# A nanobody against a Chryseobacterium sorting-domain protein

The target was a Por secretion system C-terminal sorting domain-containing protein from Chryseobacterium oleae, possibly a single domain of it.

Target sequence: MWTFGDGTTSTVINPVHLYAASGTYTVSLKVTKNSCSETFTKTINTSQLSVSDYAVKKFQFYPNPVSDTGFLKTEKFIKEIEIYSIDGRKIKTLPYSKVNDIKIDFSAYSKGIYILTILFEDGNSERLKIIKE

Starting nanobody: QVQLQESGGGLVQAGGSLRLSCAASRSISSISAMNWYRQPPGMQRELVATIRRDGSLTYADSVKGRFTISRDRARNTVYLQMNSLKPEDTGVYYCNARLLNEEDLSFSDYWGQGTQVTVSS

Predicted structure:
């Protein structure tokens, strides 16, 4: 049928998610219709989302799950990071200025799920779920 | 959306007990945390007790050992049992629900109308 990734599919290149880096990627889709089967190959730029579920990432956090240190890379400059527990209690506020590639220390946090709110200097925000192990 | 309705307030003598109830319009099992706040006369609203989705509890130091928060999932209700009441426990008690929106990971707070608790000496 379609191949993406990882784990589950006859996919092209792996989940290194080269989509986060500038580059061209090849995705294959096999389509079977009644009496015919065809394979379509597409070259994917980082700006294209069509057949496979590639979220266009304005930001990337890794590793997730995180043990000690998490790395956050964003397109826009970060003004502030807020870390919340799953029940909505704010745990930490980390201010920044003119950076979009940062390290966040999780070594002292208990295992569990956290919500990271990224406030950008343009006033917009994004949120992601972090698994701490 | 969550609608919250408090009940059980009233006038009580010092040393007495009251049990507050907070009925929720949706399952409290899906709510990230349920809280009781109070606003004493002429003062800011303060957190009194929390029950979280995982069952863990937190109390303000001023009420530890006297107040107990609990829930009844079948009735979608959270309770605050208040024992050994003191005049300084007087105030309007508010129920609060904090929800995580799973689609955008934002938190929303919902508040009840409040119920008056008056502890006379």
């Amino acid at each position: 049928m379609w191949t993406f990734g990882d784990g589950t599919t006859s996919t092209v290149i792996n989940p290194v998610h080269l989509y986060a880096a500038s580059g061209t990627y090849t995705v294959s889709l096999k389509v079977t219709k009644n009496s015919c089967s065809e394979t379509f190959t597409k070259t994917i730029n980082t700006s294209q989302l069509s057949v496979s579920d590639y979220a266009v990432k304005k930001f990337q956090f890794y590793p997730n799950p995180v043990s000690d240190t998490g790395f956050l890379k964003t397109e826009k400059f970060i003004k502030e990071i807020e870390i919340y527990s799953i029940d909505g209690r704010k745990i930490k506020t980390l201010p920044y200025s003119k950076v979009n590639d940062i390290k966040i220390d999780f070594s002292a946090y208990s295992k569990g799920i956290y919500i990271l709110t990224i406030l950008f200097e343009d006033g917009n925000s994004e949120r992601l779920k972090i698994i701490k192990e | 959306q969550v609608q919250l309705q408090e009940s059980g307030g009233g006038l009580v003598q010092a040393g007495g007990s009251l049990r507050l109830s907070c009925a929720a319009s949706r399952s409290i099992s899906s709510i990230s945390a349920m809280n009781w706040y109070r606003q004493p006369p002429g003062m800011q609203r303060e957190l009194v007790a929390t029950i979280r989705r995982d069952g863990s509890l937190t109390y303000a130091d001023s009420v530890k050992g006297r107040f107990t928060i609990s829930r009844d999932r079948a009735r979608n209700t959270v309770y605050l049992q208040m024992n050994s009441l003191k005049p300084e426990d007087t105030g309007v008690y508010y129920c609060n629900a904090r929800l995580l929106n799973e689609e955008d990971l934002s938190f929303s707070d919902y508040w009840g109308q409040g119920t008056q608790v008056t502890v006379s000496s």

The site comprised a target loop (Ile86, Asp87, Gly88 and Arg89) and strand residues Tyr84, Ser85, Ile115, Ser125, Arg127, Leu128 and Lys129. Numbering is sequential along each chain and follows no antibody scheme. All structures and binding outcomes here were computational estimates, and none was measured.

Each round applied swaps to the parent, the best nanobody so far. The nanobody's binding loops were CDR1 (including positions 32–33), CDR2 (50–58) and CDR3 (98–107).

## The Asp87 loop and the neighbouring strands

Round 1, R52T + L57I + L105R + F107I, was predicted to impair binding severely. In the parent, Arg52 formed a salt bridge with target Asp87, Leu105 rested on target Ile115 and Arg127 to Lys129, and Phe107 covered target Tyr84, Ile115 and much of the loop. Leu57 had no stable partner. The variant could not be placed reliably, perhaps because it removed a charge pair and hydrophobic packing together.

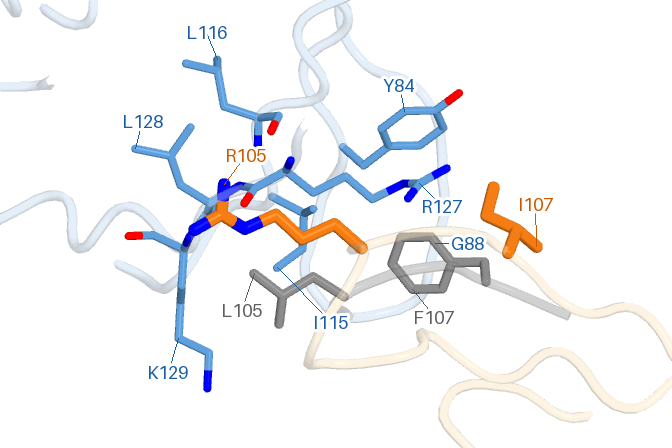
F107I and L105R overlaid on the parent's pose near target Tyr84, Ile115 and Arg127, with old side chains gray, new ones orange and target residues blue. Here and below, any dashes link polar atoms that lie close in one sampled model; some don't hold up in repeat predictions, and the text doesn't count them.

For round 2, S32Y + L105N + S106G + F107G, the predicted effect was strongly negative. Nanobody Ser32 had touched target Asp87, while Ser106 only grazed target Arg127. No dependable complex emerged. Asparagine and glycine probably could not replace the nonpolar surface of Leu105 and Phe107.

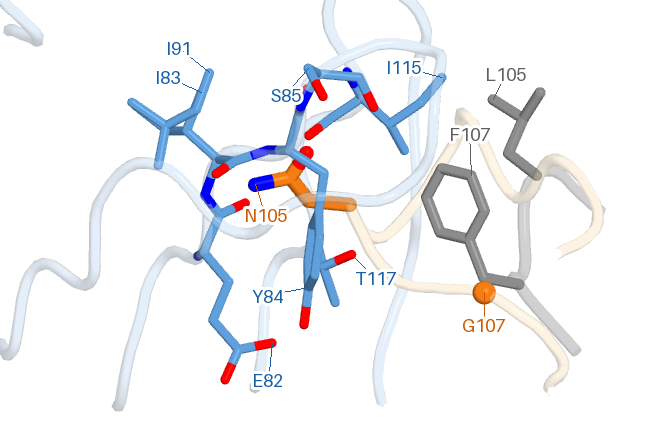
F107G and L105N on the parent's pose, with target Tyr84, Ser85 and Ile115.

Round 3, A33G + T58S + D104E, was predicted to diminish binding. Nanobody Ala33 and Asp104 had merely brushed target Asp87 and Arg127, respectively, and Thr58 had no regular partner. Such faint contacts did not explain why the pose became uncertain.

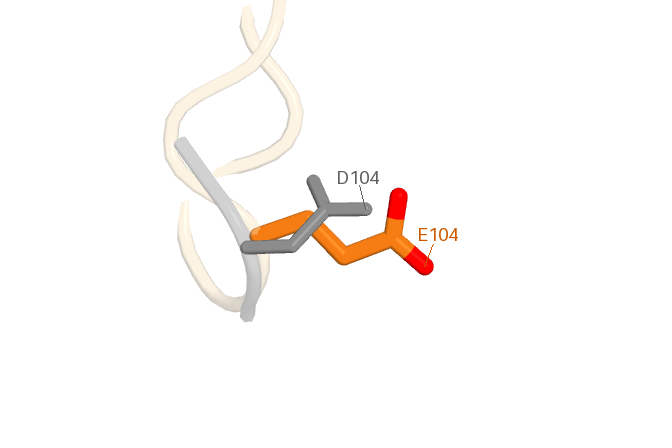
D104E, with no target residue near enough to draw.

Round 4, S32T + L100I + S106R + F107W, was predicted to boost binding, and the variant became the parent. Trp107 kept the phenylalanine's contacts and added a hydrogen bond to the backbone of target Ile86, which an indole NH can supply and a phenyl ring cannot. Thr32 reached target Ile86 as well as Asp87, and Ile100, like the leucine before it, lay against target Ile86 and Ile115. Arg106 leaned on target Arg127 despite their like charges. Nanobody Arg98 moved its hydrogen bond from the backbone of target Gly88 to that of Asp87. Tryptophan was a plausible contributor, but was not tested alone.

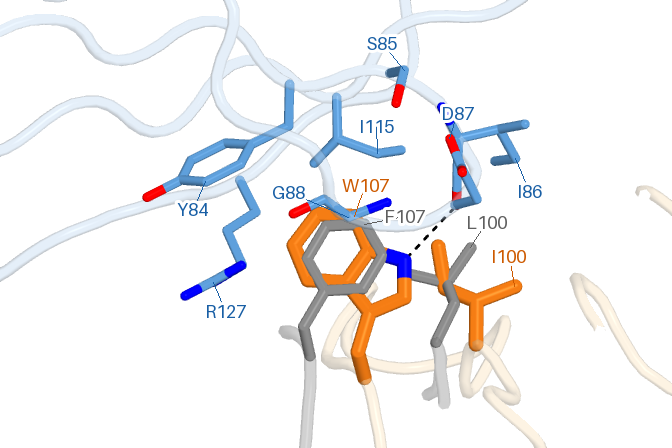
F107W and L100I beside target Tyr84, Ile86, Gly88 and Ile115.

The predicted effect of round 5, R52H + I100Y + L105S + R106P, was sharply negative, and no trustworthy pose resulted. Histidine was a poor substitute in the salt bridge to target Asp87, tyrosine may have crowded target Ile86, and serine offered little to Ile115. Proline could also have distorted CDR3 beside the parent's backbone hydrogen bond from Leu105 to target Arg127.

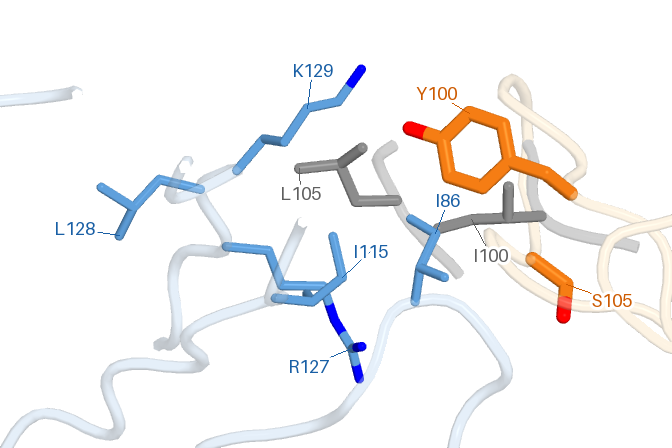
L105S and I100Y on the parent's pose, near target Ile86, Ile115 and Arg127.

## Target Arg89 and Arg127

Round 6, L57T + T58Y + D104S, was predicted to improve binding, and all three swaps were carried forward. Tyr58 reached target Arg89, which threonine had not, and an aromatic ring suits the flat, charged end of an arginine. Position 57 stayed out of steady contact, and 104 still only skimmed target Arg127. Nanobody Ala33 settled against target Asp87 as Thr32 left it. The tyrosine contact was a likely, though unproven, source of the gain.

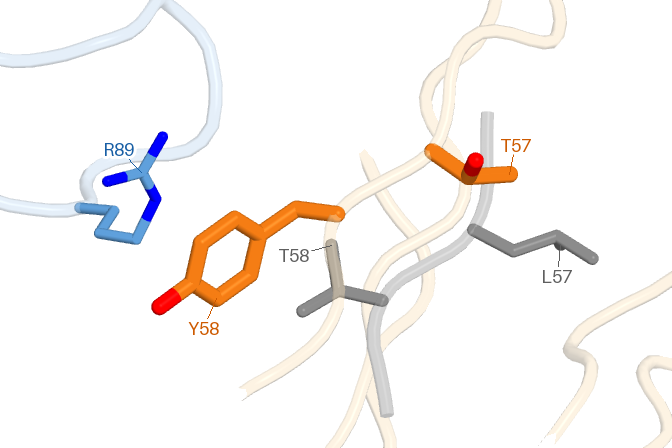
T58Y and L57T with target Arg89.

Round 7, R52W + S104G + L105R, was predicted to be very damaging. The complex could not be modelled with confidence. Tryptophan had no charge to pair with target Asp87, and Arg105 would have brought positive charge toward target Arg127 and Lys129. Ser104 had little contact to lose.

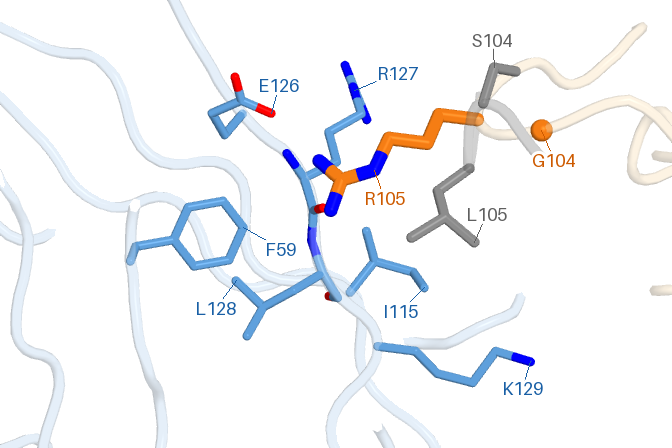
L105R and S104G on the parent's pose, near target Ile115, Arg127 and Lys129.

In round 8, R52T + Y58I + L105R + R106L was predicted to diminish binding greatly. It repeated two swaps from round 1, removed the ring lying on target Arg89 and replaced the side chain lying on target Arg127. The pose was unresolved, and blame could not be apportioned.

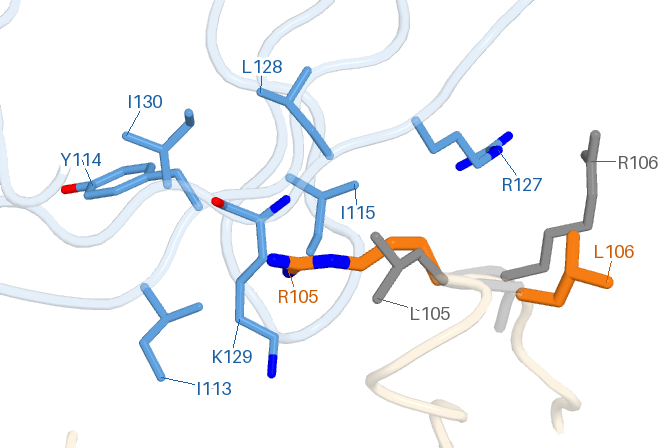
L105R and R106L on the parent's pose, beside target Ile115 and Arg127 to Lys129.

Round 9, S56G + R106S, was predicted to be tolerated, with essentially no change, so the parent stayed. Position 56 had no lasting target contact either way. Ser106 made only glancing contact with target Arg127, and nanobody Leu105 lost its backbone hydrogen bond to that residue. Relief of charge repulsion may have offset these losses.

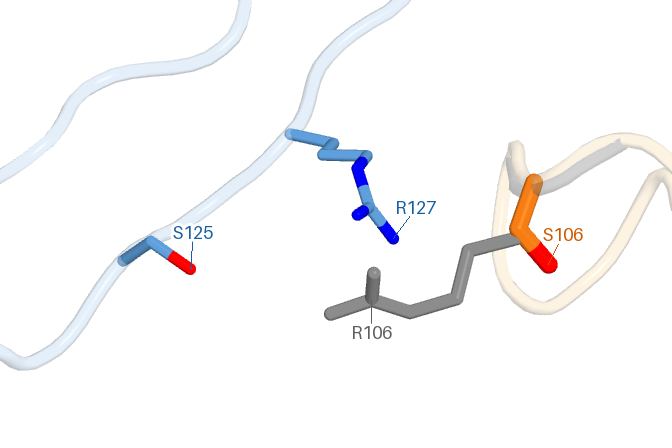
R106S near target Ser125 and Arg127.

## The charged loop and the Ile115 patch

Round 10, R52D + Y58D + R98N + R106G, had a strongly negative predicted effect and gave no reliable pose. Asp52 would have faced target Asp87 with the same charge, and Asn98 was probably too short to reach that residue's backbone. The side chains resting on target Arg89 and Arg127 were also replaced.

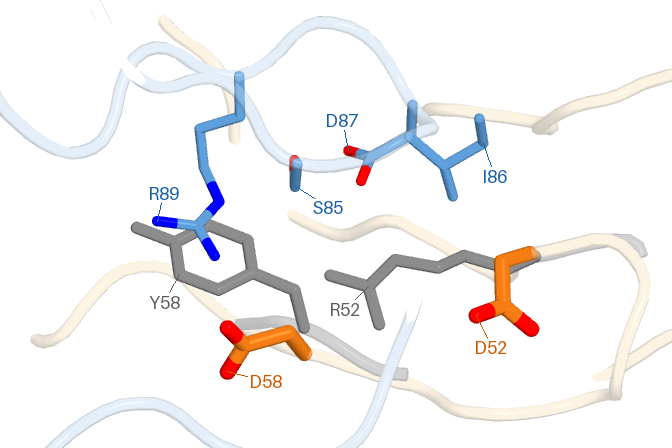
R52D and Y58D on the parent's pose, with target Asp87 and Arg89.

Round 11, R52Y + S104Q + L105D, was predicted to impair binding heavily. Beside the peripheral change at 104, it removed the charge pair with target Asp87 and left the placement uncertain. Asp105 might have seemed a match for target Arg127 and Lys129, but leucine there had also covered Ile115, where a carboxylate would be costly to bury.

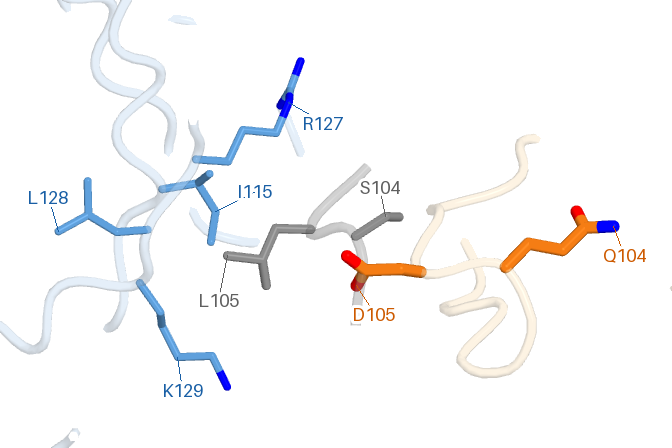
L105D and S104Q on the parent's pose, by target Ile115, Arg127 and Lys129.

With Y58T + S104E + W107Q, round 12 was predicted to be highly damaging, and no convincing complex formed. Nanobody positions 58 and 104 returned to their original or similar chemistry, which cast suspicion on Gln107. Glutamine can donate a hydrogen bond, but lacks a broad ring to cover target Tyr84, Gly88 and Ile115.

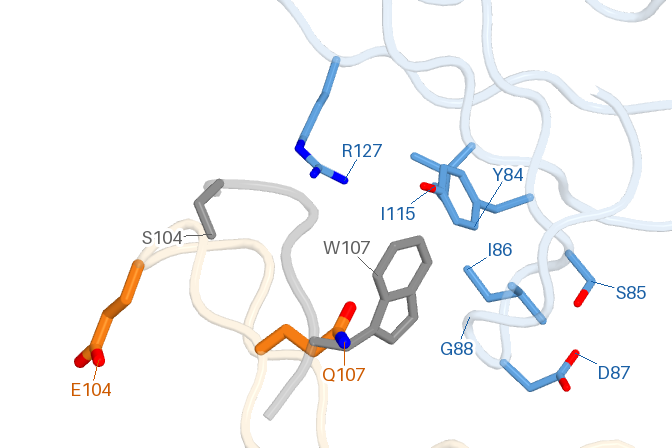
W107Q and S104E on the parent's pose, with target Tyr84, Ile86 and Ile115.

Round 13, A33R + Y58F, was predicted to diminish binding drastically. Its pose was indeterminate. Phenylalanine retained a ring for target Arg89, so the likelier cause was Arg33. Although complementary in charge to target Asp87, it may not have fitted where alanine had already been in contact.

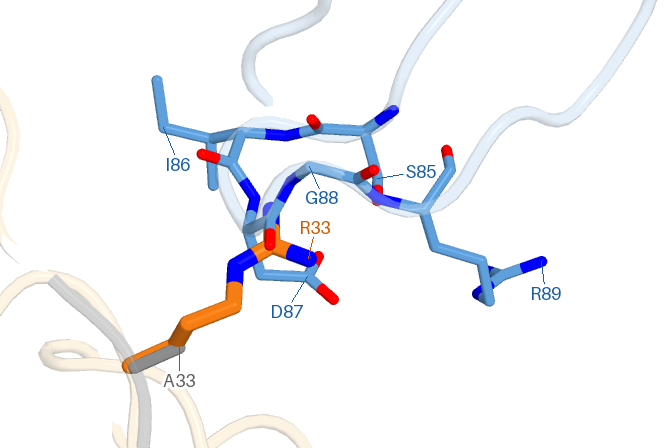
A33R on the parent's pose, against target Ser85 to Arg89.

For round 14, Y58D + W107F, the predicted effect was severely negative. The swaps removed the ring on target Arg89 and the donor to the target Ile86 backbone, and no pose was dependable. Because Phe107 had served in the starting design, Asp58 or the combination was suspect, despite aspartate's potential to pair with arginine.

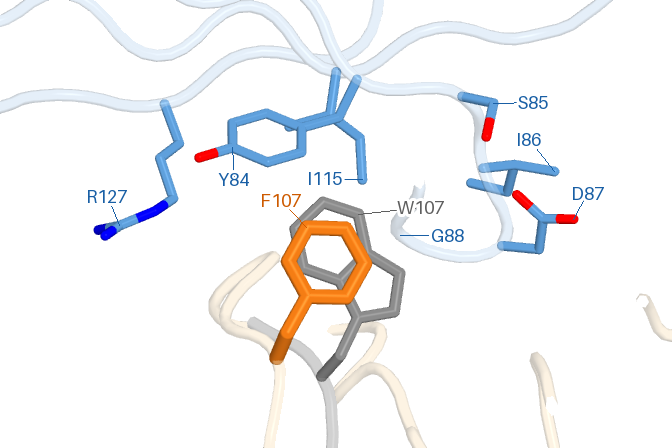
W107F among target Tyr84, Ile86, Gly88 and Ile115.

Round 15, A33G + R52N + R98F + S104D, was predicted to impair binding profoundly, with no secure placement. Asp104 merely restored the starting residue. The other swaps stripped away packing, a salt bridge and a backbone hydrogen bond, all at target Asp87, which probably mattered more.

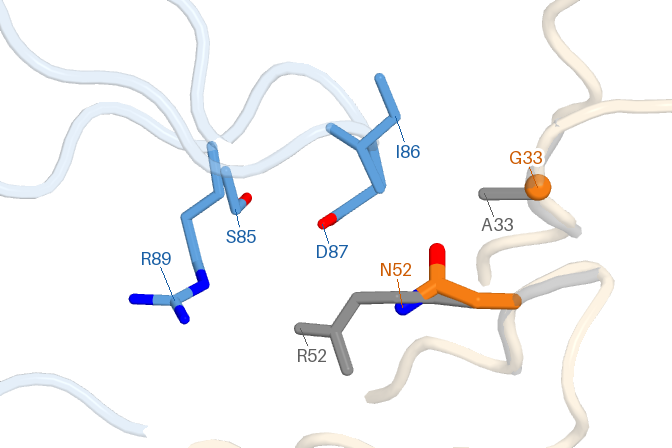
R52N and A33G on the parent's pose, near target Asp87 and Arg89.

## Around target Ile86 and Ile115

Round 16, S56G + L99I, was predicted to be advantageous and supplied the new parent. Neither position held a steady target contact before or after, although neighbouring nanobody Ile100 gained packing against target Ile86. S56G had appeared in the neutral round 9, so Ile99 may have helped by shaping CDR3, but it was never isolated.

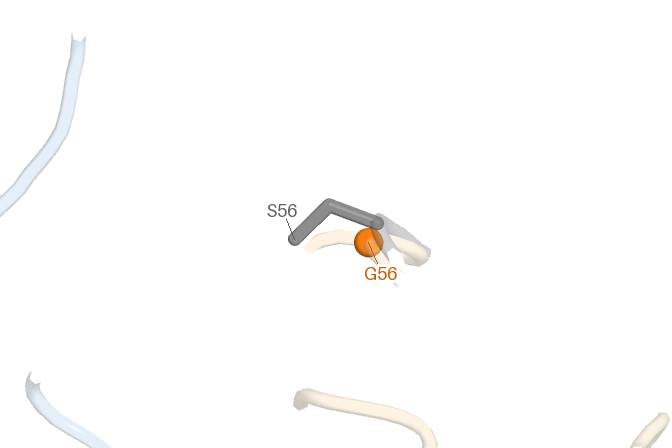
S56G, with no target residue close enough to appear.

Round 17, R98G + L105I, was predicted to be severely damaging and yielded no credible pose. Glycine removed the side chain bonded to the target Asp87 backbone. Isoleucine kept position 105 hydrophobic, but its different branching may have fitted target Ile115 and Arg127 to Lys129 less well. Either swap could have been responsible.

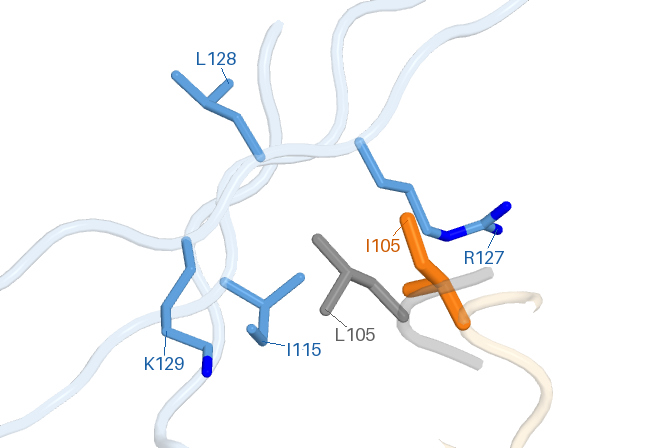
L105I on the parent's pose, beside target Ile115 and Arg127 to Lys129.

The predicted effect of round 18, T32L + I100V, was also strongly negative. Both original side chains had touched target Ile86, and Ile100 had reached Ile115 too. The new arrangement was uncertain, but leucine may have crowded this patch while valine left a gap.

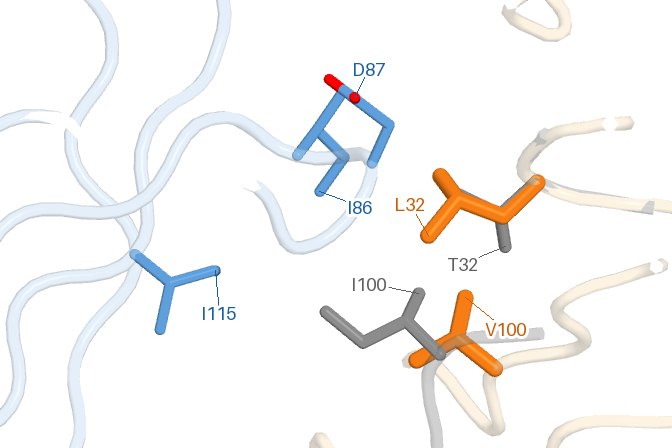
T32L and I100V on the parent's pose, with target Ile86, Asp87 and Ile115.

## The whole interface

The best design came from round 16 and carried S32T + S56G + L57T + T58Y + L99I + L100I + D104S + S106R + F107W. It had a confidently modelled interface and was predicted to bind far better than the start.

Final nanobody: QVQLQESGGGLVQAGGSLRLSCAASRSISSITAMNWYRQPPGMQRELVATIRRDGGTYYADSVKGRFTISRDRARNTVYLQMNSLKPEDTGVYYCNARIINEESLRWSDYWGQGTQVTVSS

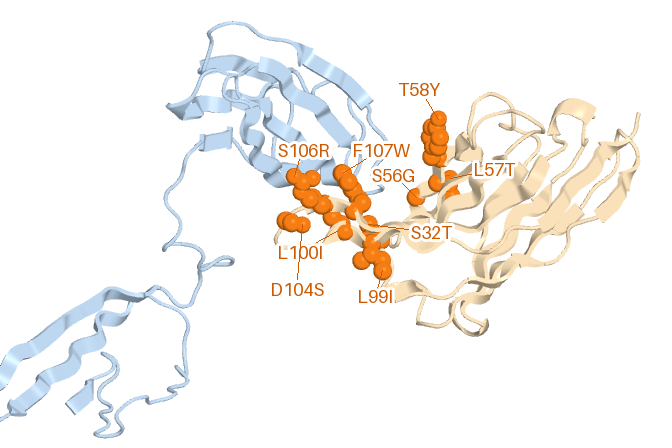
The whole final complex, with the target pale blue, the nanobody pale orange and side chains that differ from the start as orange spheres.

The predictions favored surrounding target Asp87 with nanobody Arg52 for a salt bridge, Arg98 for a backbone hydrogen bond, and compact Ala33 and Thr50 for packing. Around target Ile86 and Ile115 they favored closely fitted side chains: Thr32, Ile100, Leu105 and a large aromatic at 107, with tryptophan adding a hydrogen bond. At the edges, nanobody Tyr58 lay on target Arg89, and Glu102, never varied, paired with target Lys129. Position 106 accepted either arginine or serine.

The predictions argued against replacing Arg52, Arg98 or Leu105, putting a non-aromatic residue at 107, or placing bulky side chains at 32 and 33. Adding a charge merely because an opposite one lay nearby was not favored either. Since swaps always came in groups, these preferences remained inferences.